Designing a minibinder for a pentapeptide repeat protein

The surface this binder covers is a stretch of loops toward the C-terminal end of a pentapeptide repeat family protein from unclassified Kyanoviridae. It mixes aromatic, aliphatic and polar side chains with exposed backbone.

Target sequence: MKRKINGKKYYIEPNTNLRDVDLQGANLEDAILQNADLRRSNLRNVNFRRANLRGAILRGVNFYCADLRRADLRNADLRGADLRNASLQDANFEGANLRGAFWDYANVVGTILHVESY

Starting binder, 93 residues: MKKRYLAFAHLKDGKVGMSLIFEKKGDKYLLVSIGSLLFEEFLEENPEIKEALKGEISLEEIKKYMEEYAKFLKEKKGLEVKLPFPPMEYKED

Predicted starting complex, target first:
């Protein structure tokens, strides 16, 4: 499915190749991107609310200040992703590979990354 | 499936102040990922802790270093944190 983002056309669909693209600030709410390849892409301030990113390849992705609330990230490869200041409330990270990801100031309420200490 | 152990520091508003991933080696732990640039800054100021974290460490050592990191955040950054403990097991697919 072609979508126009910042004056350029992209395929927003499962298994698509979106490596090394600049989608900063894009509204991709509810996008269906299972197994999509987004490696090293700039997704700063992207709206991925409720997006389906199951099995997506997100190595080295820039998610700084991205909105990922309620996104499905099961089995995603997030190695080296920058998630600082991201909104991750209620996102699903089951099975995700988090090695090398950076999370400073990300809001992780409602995820497996947030546990009440008592 | 790989078993990982996640240690977190949570800021007052549920935001992340630290993220560490460990692999369990018997009753000890090996640090395999630092997910916090703030924690890397802490290690630069505490080189003996940085060296200790290259080896296998006990759960009690993890607790000690997390508490020292919390002190660093309060003193150097003005940030208060909660330190959930023990590290949470999760399975990587």
């Amino acid at each position: 499915m072609k979508r126009k983002i910042n004056g350029k056309k992209y395929y927003i669909e499962p298994n698509t190749n979106l490596r090394d693209v600049d989608l900063q600030g894009a509204n991709l709410e509810d996008a269906i991107l299972q197994n999509a390849d987004l490696r090293r892409s700039n997704l700063r301030n992207v709206n991925f609310r409720r997006a389906n990113l199951r099995g997506a390849i997100l190595r080295g992705v820039n998610f700084y200040c991205a909105d990922l609330r309620r996104a499905d990230l099961r089995n995603a490869d997030l190695r080296g992703a920058d998630l600082r200041n991201a909104s991750l409330q209620d996102a699903n990270f089951e099975g995700a590979n988090l090695r090398g990801a950076f999370w400073d100031y990300a809001n992780v309420v409602g995820t497996i990354l947030h546990v009440e200490s008592y | 499936m790989k078993k990982r152990y996640l240690a977190f520091a949570h800021l007052k508003d549920g935001k992340v102040g630290m993220s560490l991933i460990f692999e369990k080696k018997g009753d000890k732990y090996l640090l395999v990922s630092i997910g916090s640039l703030l924690f890397e800054e802490f290690l630069e100021e505490n080189p003996e802790i940085k060296e200790a974290l290259k080896g296998e460490i006990s759960l009690e050592e993890i607790k000690k270093y997390m508490e020292e990191y919390a002190k660093f955040l309060k003193e150097k950054k003005g940030l208060e944190v909660k330190l959930p403990f023990p590290p949470m097991e999760y399975k990587e697919d």

Every structure and every shift in binding described here is computed, and none has been checked by experiment. Each design makes substitutions in the binder, starting from the best design so far, and they carry forward only where stated.

1. Problem: Leu6, which grazes target Leu113, goes to Phe, and Leu37 goes to Met. Leu37 rests on target Arg84 and Phe102, and its backbone hydrogen-bonds to target Asp104. What follows? Solution: The pair is predicted to weaken binding. No reliable bound arrangement emerges, so neither substitution can be singled out.

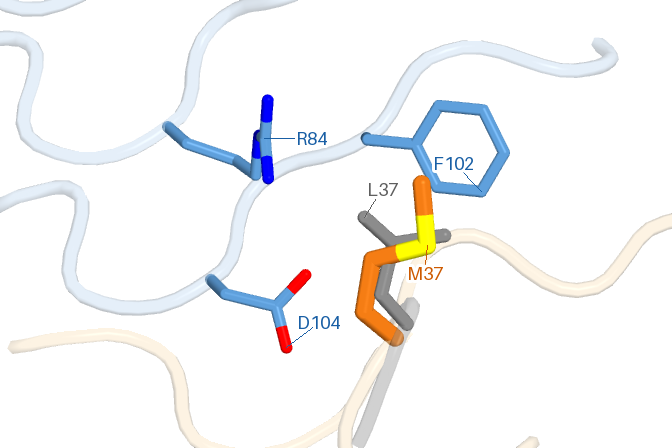
Leu37 to Met, with the old side chain gray, the new one orange, and target Arg84, Phe102 and Asp104 blue. These views use one predicted model apiece and draw its polar contacts as dashes; the description keeps to bonds found in a majority of the models.

2. Problem: Binder loop residue Leu79 lies against target Tyr105. What does Leu79 to Ile do? Solution: It is predicted to destabilize the complex greatly. The new contacts are uncertain, but since the two residues are isomers, side-chain shape probably matters here, for meeting the ring or for holding the loop.

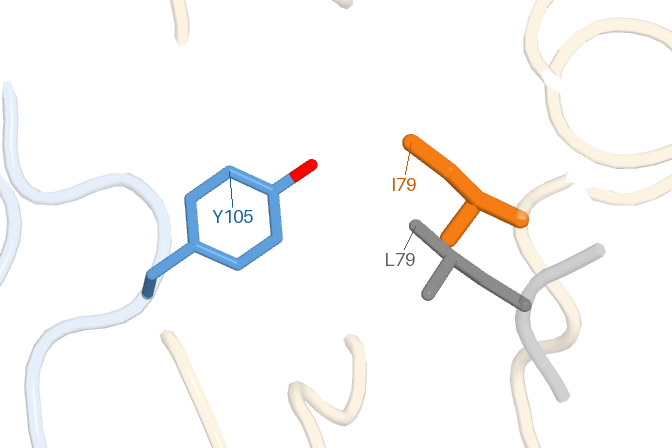
Leu79 to Ile, beside target Tyr105.

3. Problem: Leu38 touches target Tyr105 and bonds through its backbone to target Asp104, while Phe85 has no lasting target contact. How do Leu38 to Trp and Phe85 to Leu fare? Solution: They are predicted to diminish binding, and the binder's placement becomes unclear. The bulky indole may crowd the interface, or losing Phe85 may loosen the binder's fold.

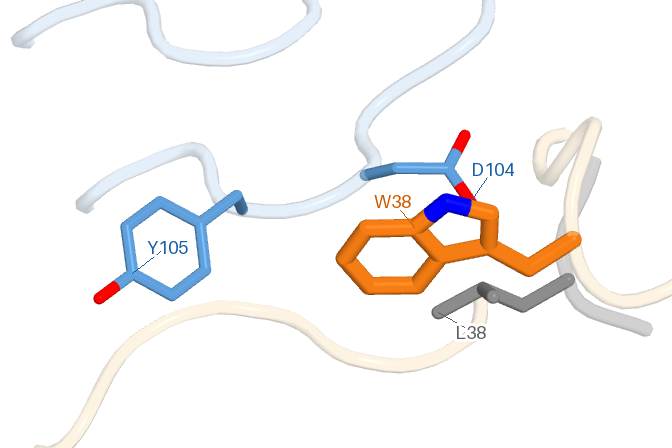
Leu38 to Trp, with target Asp104 and Tyr105.

4. Problem: Ile21, in strand 2, contacts target Leu98, and Glu92, in strand 4, contacts target Asn97. What about Ile21 to Pro with Glu92 to Val? Solution: This design is predicted to weaken binding sharply and yields no dependable model of the complex. Proline often disrupts strands, and valine offers asparagine no polar partner, so either could contribute.

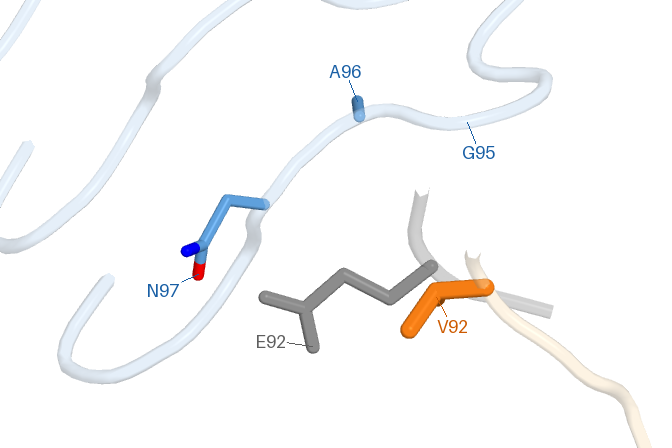
Glu92 to Val, laid onto the earlier design's pose, with target Gly95, Ala96 and Asn97.

5. Problem: His10, in strand 1, hydrogen-bonds to the backbone of target Leu113 and leans on target His114. What comes of His10 to Asn? Solution: It is predicted to strengthen binding and carries forward. Asn10 still touches His114 but bonds to the backbone of target Val115. Binder Phe8 gains contact with target Trp103, while binder Ser36 loses its bond to target Asp104. The compact amide may fit this exposed backbone better than a ring does.

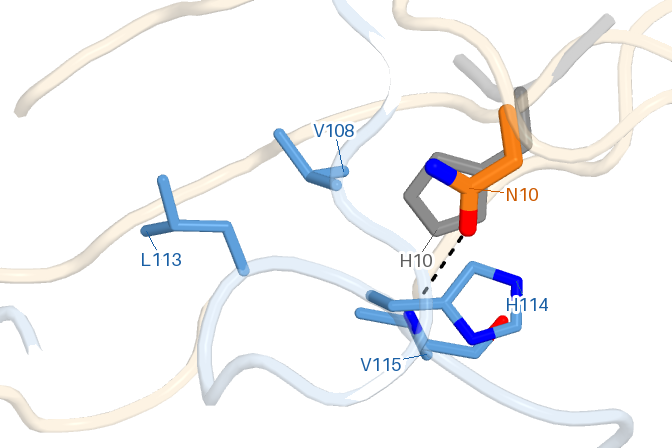
His10 to Asn, with target Val108, Leu113, His114 and Val115.

6. Problem: Ser33 touches target Arg99 and bonds to the backbone of target Gly100, and Met88 now sits against target Ile112. What do Ser33 to Asp and Met88 to Leu bring? Solution: They are predicted to destabilize the complex severely, leaving its geometry unresolved. Despite the nearby arginine, a carboxylate may be a poor replacement for a hydroxyl facing backbone, though branched Leu88 could also be responsible.

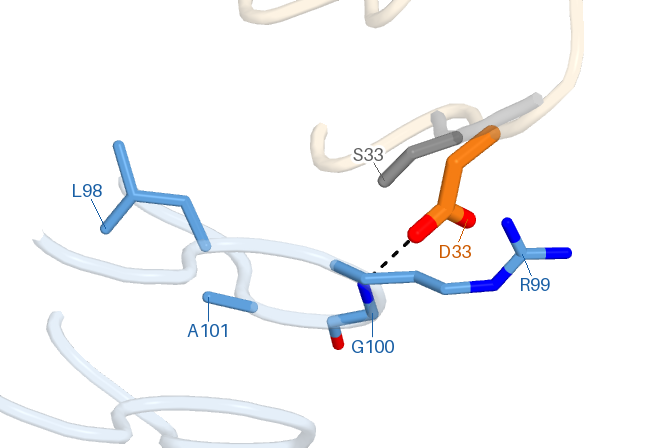
Ser33 to Asp, with target Leu98, Arg99, Gly100 and Ala101.

7. Problem: Ala7, in strand 1, has no consistent target contact, and Ser19, in strand 2, meets target Trp103. What happens with Ala7 to Met and Ser19 to Val? Solution: Together they are predicted to boost binding greatly, and both are kept. Val19 stays on Trp103, while Met7 still has no steady partner on the target. Binder Phe8 moves from Trp103 to target His114 and Val115, Asn10 adds a bond to target Leu113's backbone, and Lys15 leaves target Ala106. Valine plausibly suits both the strand and the nonpolar indole face, but Met7 may help within the binder.

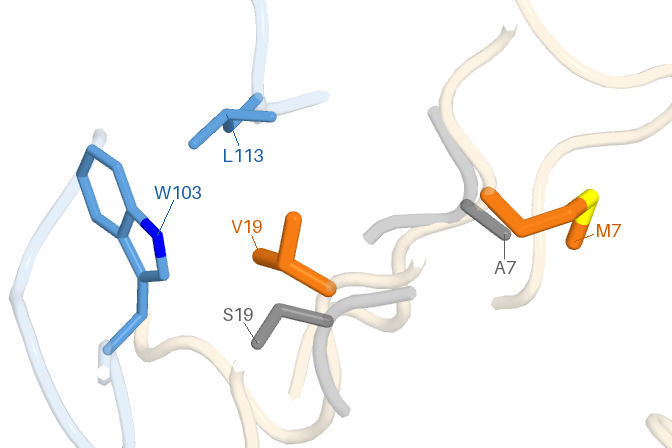
Ser19 to Val and Ala7 to Met, with target Trp103 and Leu113.

8. Problem: Phe8 covers target Leu113, His114 and Val115. Val16 nestles against target Trp103, Ala106 and Val108 and pairs with the backbone of target Tyr105 and Ala106. What if Phe8 and Val16 each go to Ile? Solution: The change is predicted to diminish binding. Ile8 retains only Leu113, and Ile16 keeps the backbone pairing but stops packing against Ala106, which binder Lys15 now touches. Poorer packing at either position could explain the loss.

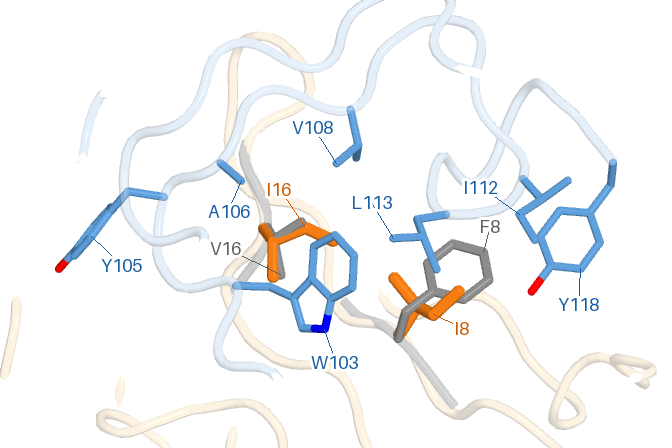
Val16 to Ile and Phe8 to Ile, with target residues including Trp103, Ala106, Val108 and Leu113.

9. Problem: In the binder's loops, Pro84 contacts target Val115, and Asp93 touches target Asn75 and Gly95, pairing with the latter's backbone. Where do Pro84 to Arg and Asp93 to Leu lead? Solution: They are predicted to stabilize the complex, giving a new best design so far. Arg84 only brushes Val115, and Leu93 keeps Asn75 and the backbone pairing. Binder Glu92 gains a hydrogen bond to target Asn97 and Asn10 settles against Val115, though Phe8 leaves target His114. The benefit may come from these indirect adjustments and cannot be assigned to one substitution.

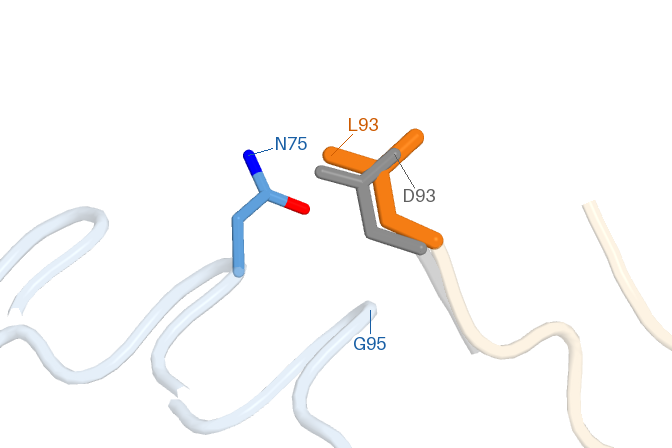
Asp93 to Leu, with target Asn75 and Gly95.

10. Problem: Asn10 bonds to the backbone of target Leu113 and Val115, and Ser36 again bonds to target Asp104. How does the complex respond to Asn10 to Trp and Ser36 to His? Solution: These substitutions are predicted to weaken binding drastically. No trustworthy structure results, but large rings probably struggle to reproduce the close hydrogen bonds of small polar side chains.

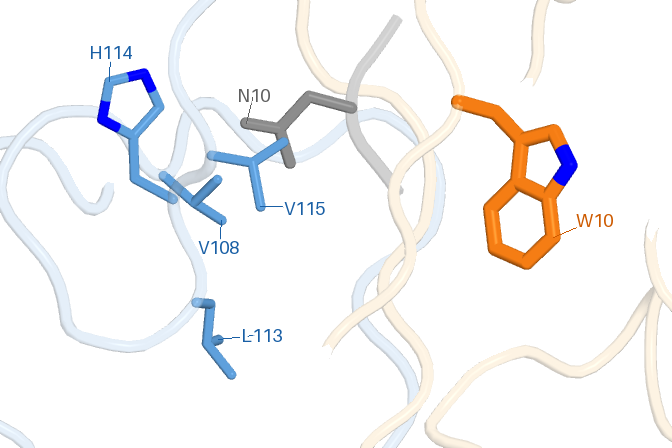
Asn10 to Trp, with target Val108, Leu113, His114 and Val115.

11. Problem: Lys15, in strand 2, lies along target Tyr105 and Asn107. What does Lys15 to Arg do? Solution: Predicted binding stays about the same, so lysine remains. Arg15 adds contact with target Ala106, and binder Phe8 regains target His114, without evident benefit. Either long, positive side chain seems to serve.

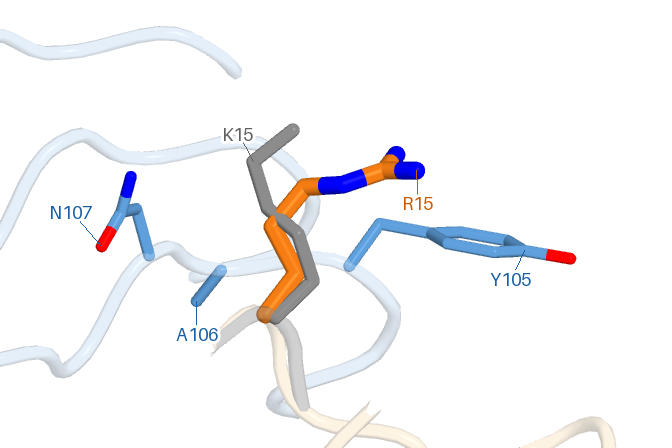
Lys15 to Arg, with target Tyr105, Ala106 and Asn107.

12. Problem: Phe8 now contacts target Leu113 and Val115, and loop residue Asp13 skims target Asn107 and Val109. What of Phe8 to Ile with Asp13 to Glu? Solution: The complex is predicted to be about as stable, and neither is adopted. Both positions keep their contacts, and binder Arg84 closes on Val115. This hints that Ile16 was the liability in design 8, although the surrounding sequence differs.

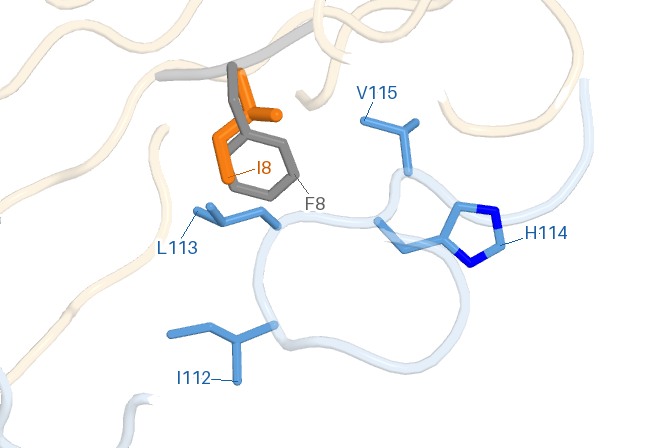
Phe8 to Ile, with target Ile112, Leu113, His114 and Val115.

13. Problem: Asp13 still sits at the fringe of target Asn107 and Val109. What follows from Asp13 to Tyr? Solution: Binding is predicted to change little, and aspartate stays. Tyr13 makes the same glancing contacts, suggesting that this position is too peripheral for charge or size to matter much.

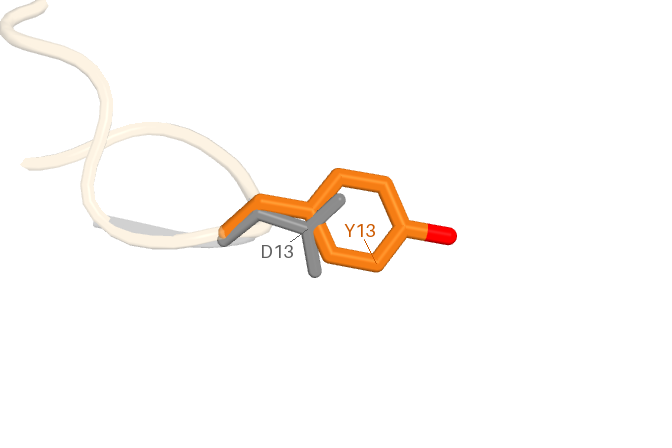
Asp13 to Tyr, with no target residue near enough to draw.

14. Problem: Leu11, in strand 1, rests against target Tyr105. How does Leu11 to Ile fare? Solution: It leaves predicted binding essentially unchanged and is not retained. Ile11 still meets the ring. Strands generally accommodate branching near the backbone, which may explain the contrast with loop position 79.

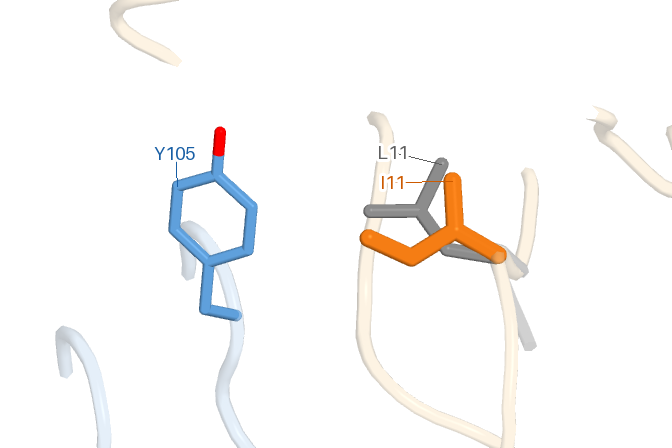
Leu11 to Ile, beside target Tyr105.

15. Problem: Gly14 pairs with the backbone of target Val108, and Glu92 touches and hydrogen-bonds to target Asn97. What do Gly14 to Tyr and Glu92 to Thr do? Solution: They are predicted to diminish binding steeply, and the binder cannot be placed with confidence. Tyrosine may obstruct a close backbone approach, and threonine may fall short of Asn97. As in design 4, the role of Glu92 is not isolated.

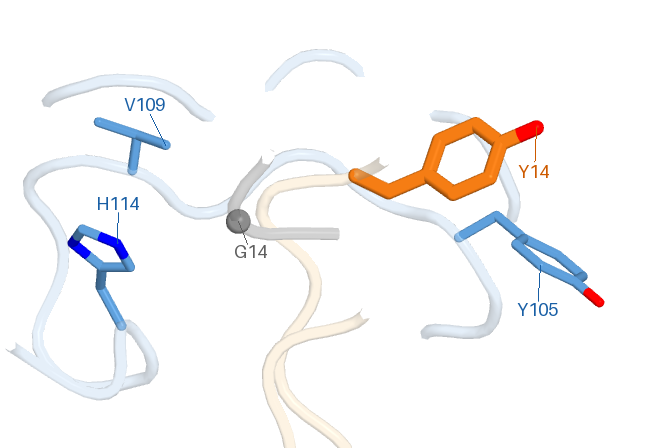
Gly14 to Tyr, laid onto the earlier design's pose, with target Tyr105, Val109 and His114.

16. Problem: Val32, in strand 3, bonds through its backbone to target Arg99, and Lys91, in strand 4, lightly touches target Gly95. What about Val32 to Ala with Lys91 to Pro? Solution: This pair is predicted to destabilize the complex. Both contacts persist, but binder Leu93 loses its backbone pairing with Gly95. Proline may distort the end of its strand, though alanine could also reduce support within the binder.

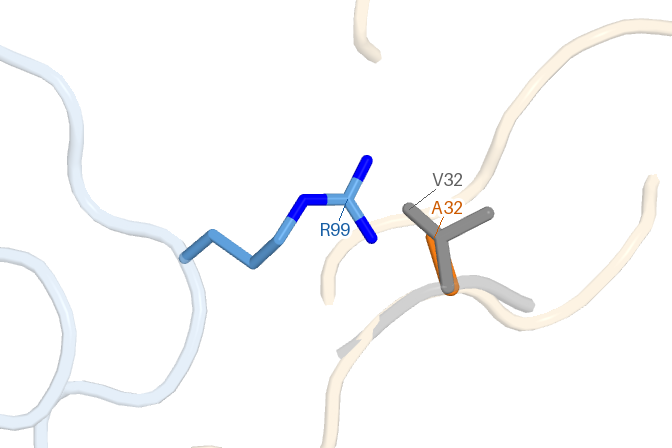
Val32 to Ala, beside target Arg99.

17. Problem: Lys15 contacts target Tyr105 and Asn107, and the backbone of Leu38, in helix 1, bonds to target Asp104. What happens when Lys15 to Arg joins Leu38 to Phe? Solution: The combination is predicted to weaken binding greatly. Arg15 behaves as before, but Phe38 loses the Asp104 bond and only grazes Tyr105. Binder Gly35 and Ser36 lose their bonds to target Trp103 and Asp104, respectively, and binder Leu37 trades target Arg84 for Tyr105. Because Arg15 alone is neutral, Phe38 is the likely cause, perhaps by displacing the start of the helix.

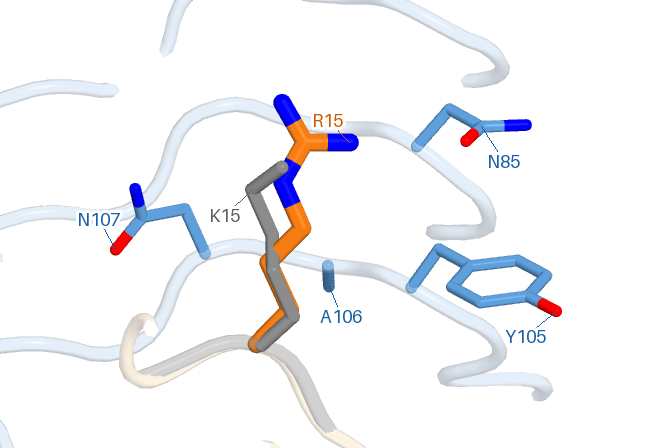
Lys15 to Arg, with target Asn85, Tyr105, Ala106 and Asn107.

The best design overall is design 9, which carries Ala7 to Met, His10 to Asn, Ser19 to Val, Pro84 to Arg and Asp93 to Leu. Its interface is modelled with confidence, and it is predicted to bind far more strongly than the starting binder.

Final sequence: MKKRYLMFANLKDGKVGMVLIFEKKGDKYLLVSIGSLLFEEFLEENPEIKEALKGEISLEEIKKYMEEYAKFLKEKKGLEVKLRFPPMEYKEL

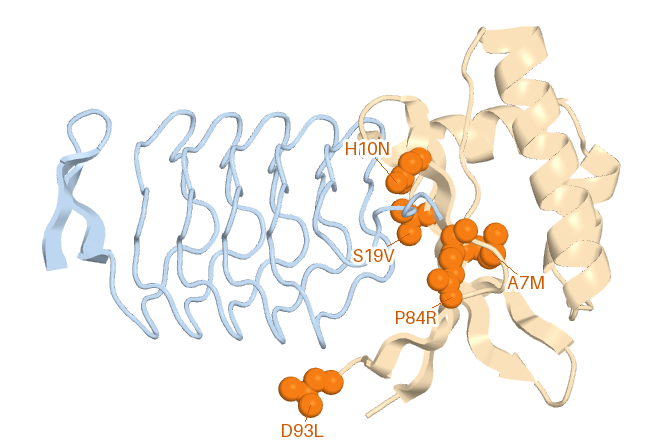
The final complex, with the target pale blue, the binder pale orange, and side chains that differ from the start as orange spheres.

What does this target want from a binder? The predictions favor hydrogen bonds to its exposed backbone, made by the binder's own backbone at Gly14, Val16, Gly35 and Leu93, and by Asn10, Ser33 and Tyr90. At position 10, a small amide is preferred over histidine. Around these bonds, the predictions favor nonpolar packing: Val16 and Val19 on target Trp103, Ile21 on target Leu98, Leu37 on target Phe102, and Phe or Ile at position 8 on target Leu113 and Val115. Target Tyr105 accepts Leu or Ile at binder position 11 but prefers Leu at 79. Polar Ser36 and Glu92 meet target Asp104 and Asn97, while binder position 13 is permissive and 15 takes Lys or Arg.

The predictions disfavor aromatic bulk at binder position 38. More tentatively, since these substitutions come in pairs, they also disfavor large rings at 10, 14 and 36, a carboxylate at 33, short branched residues at 92, and proline in the strands.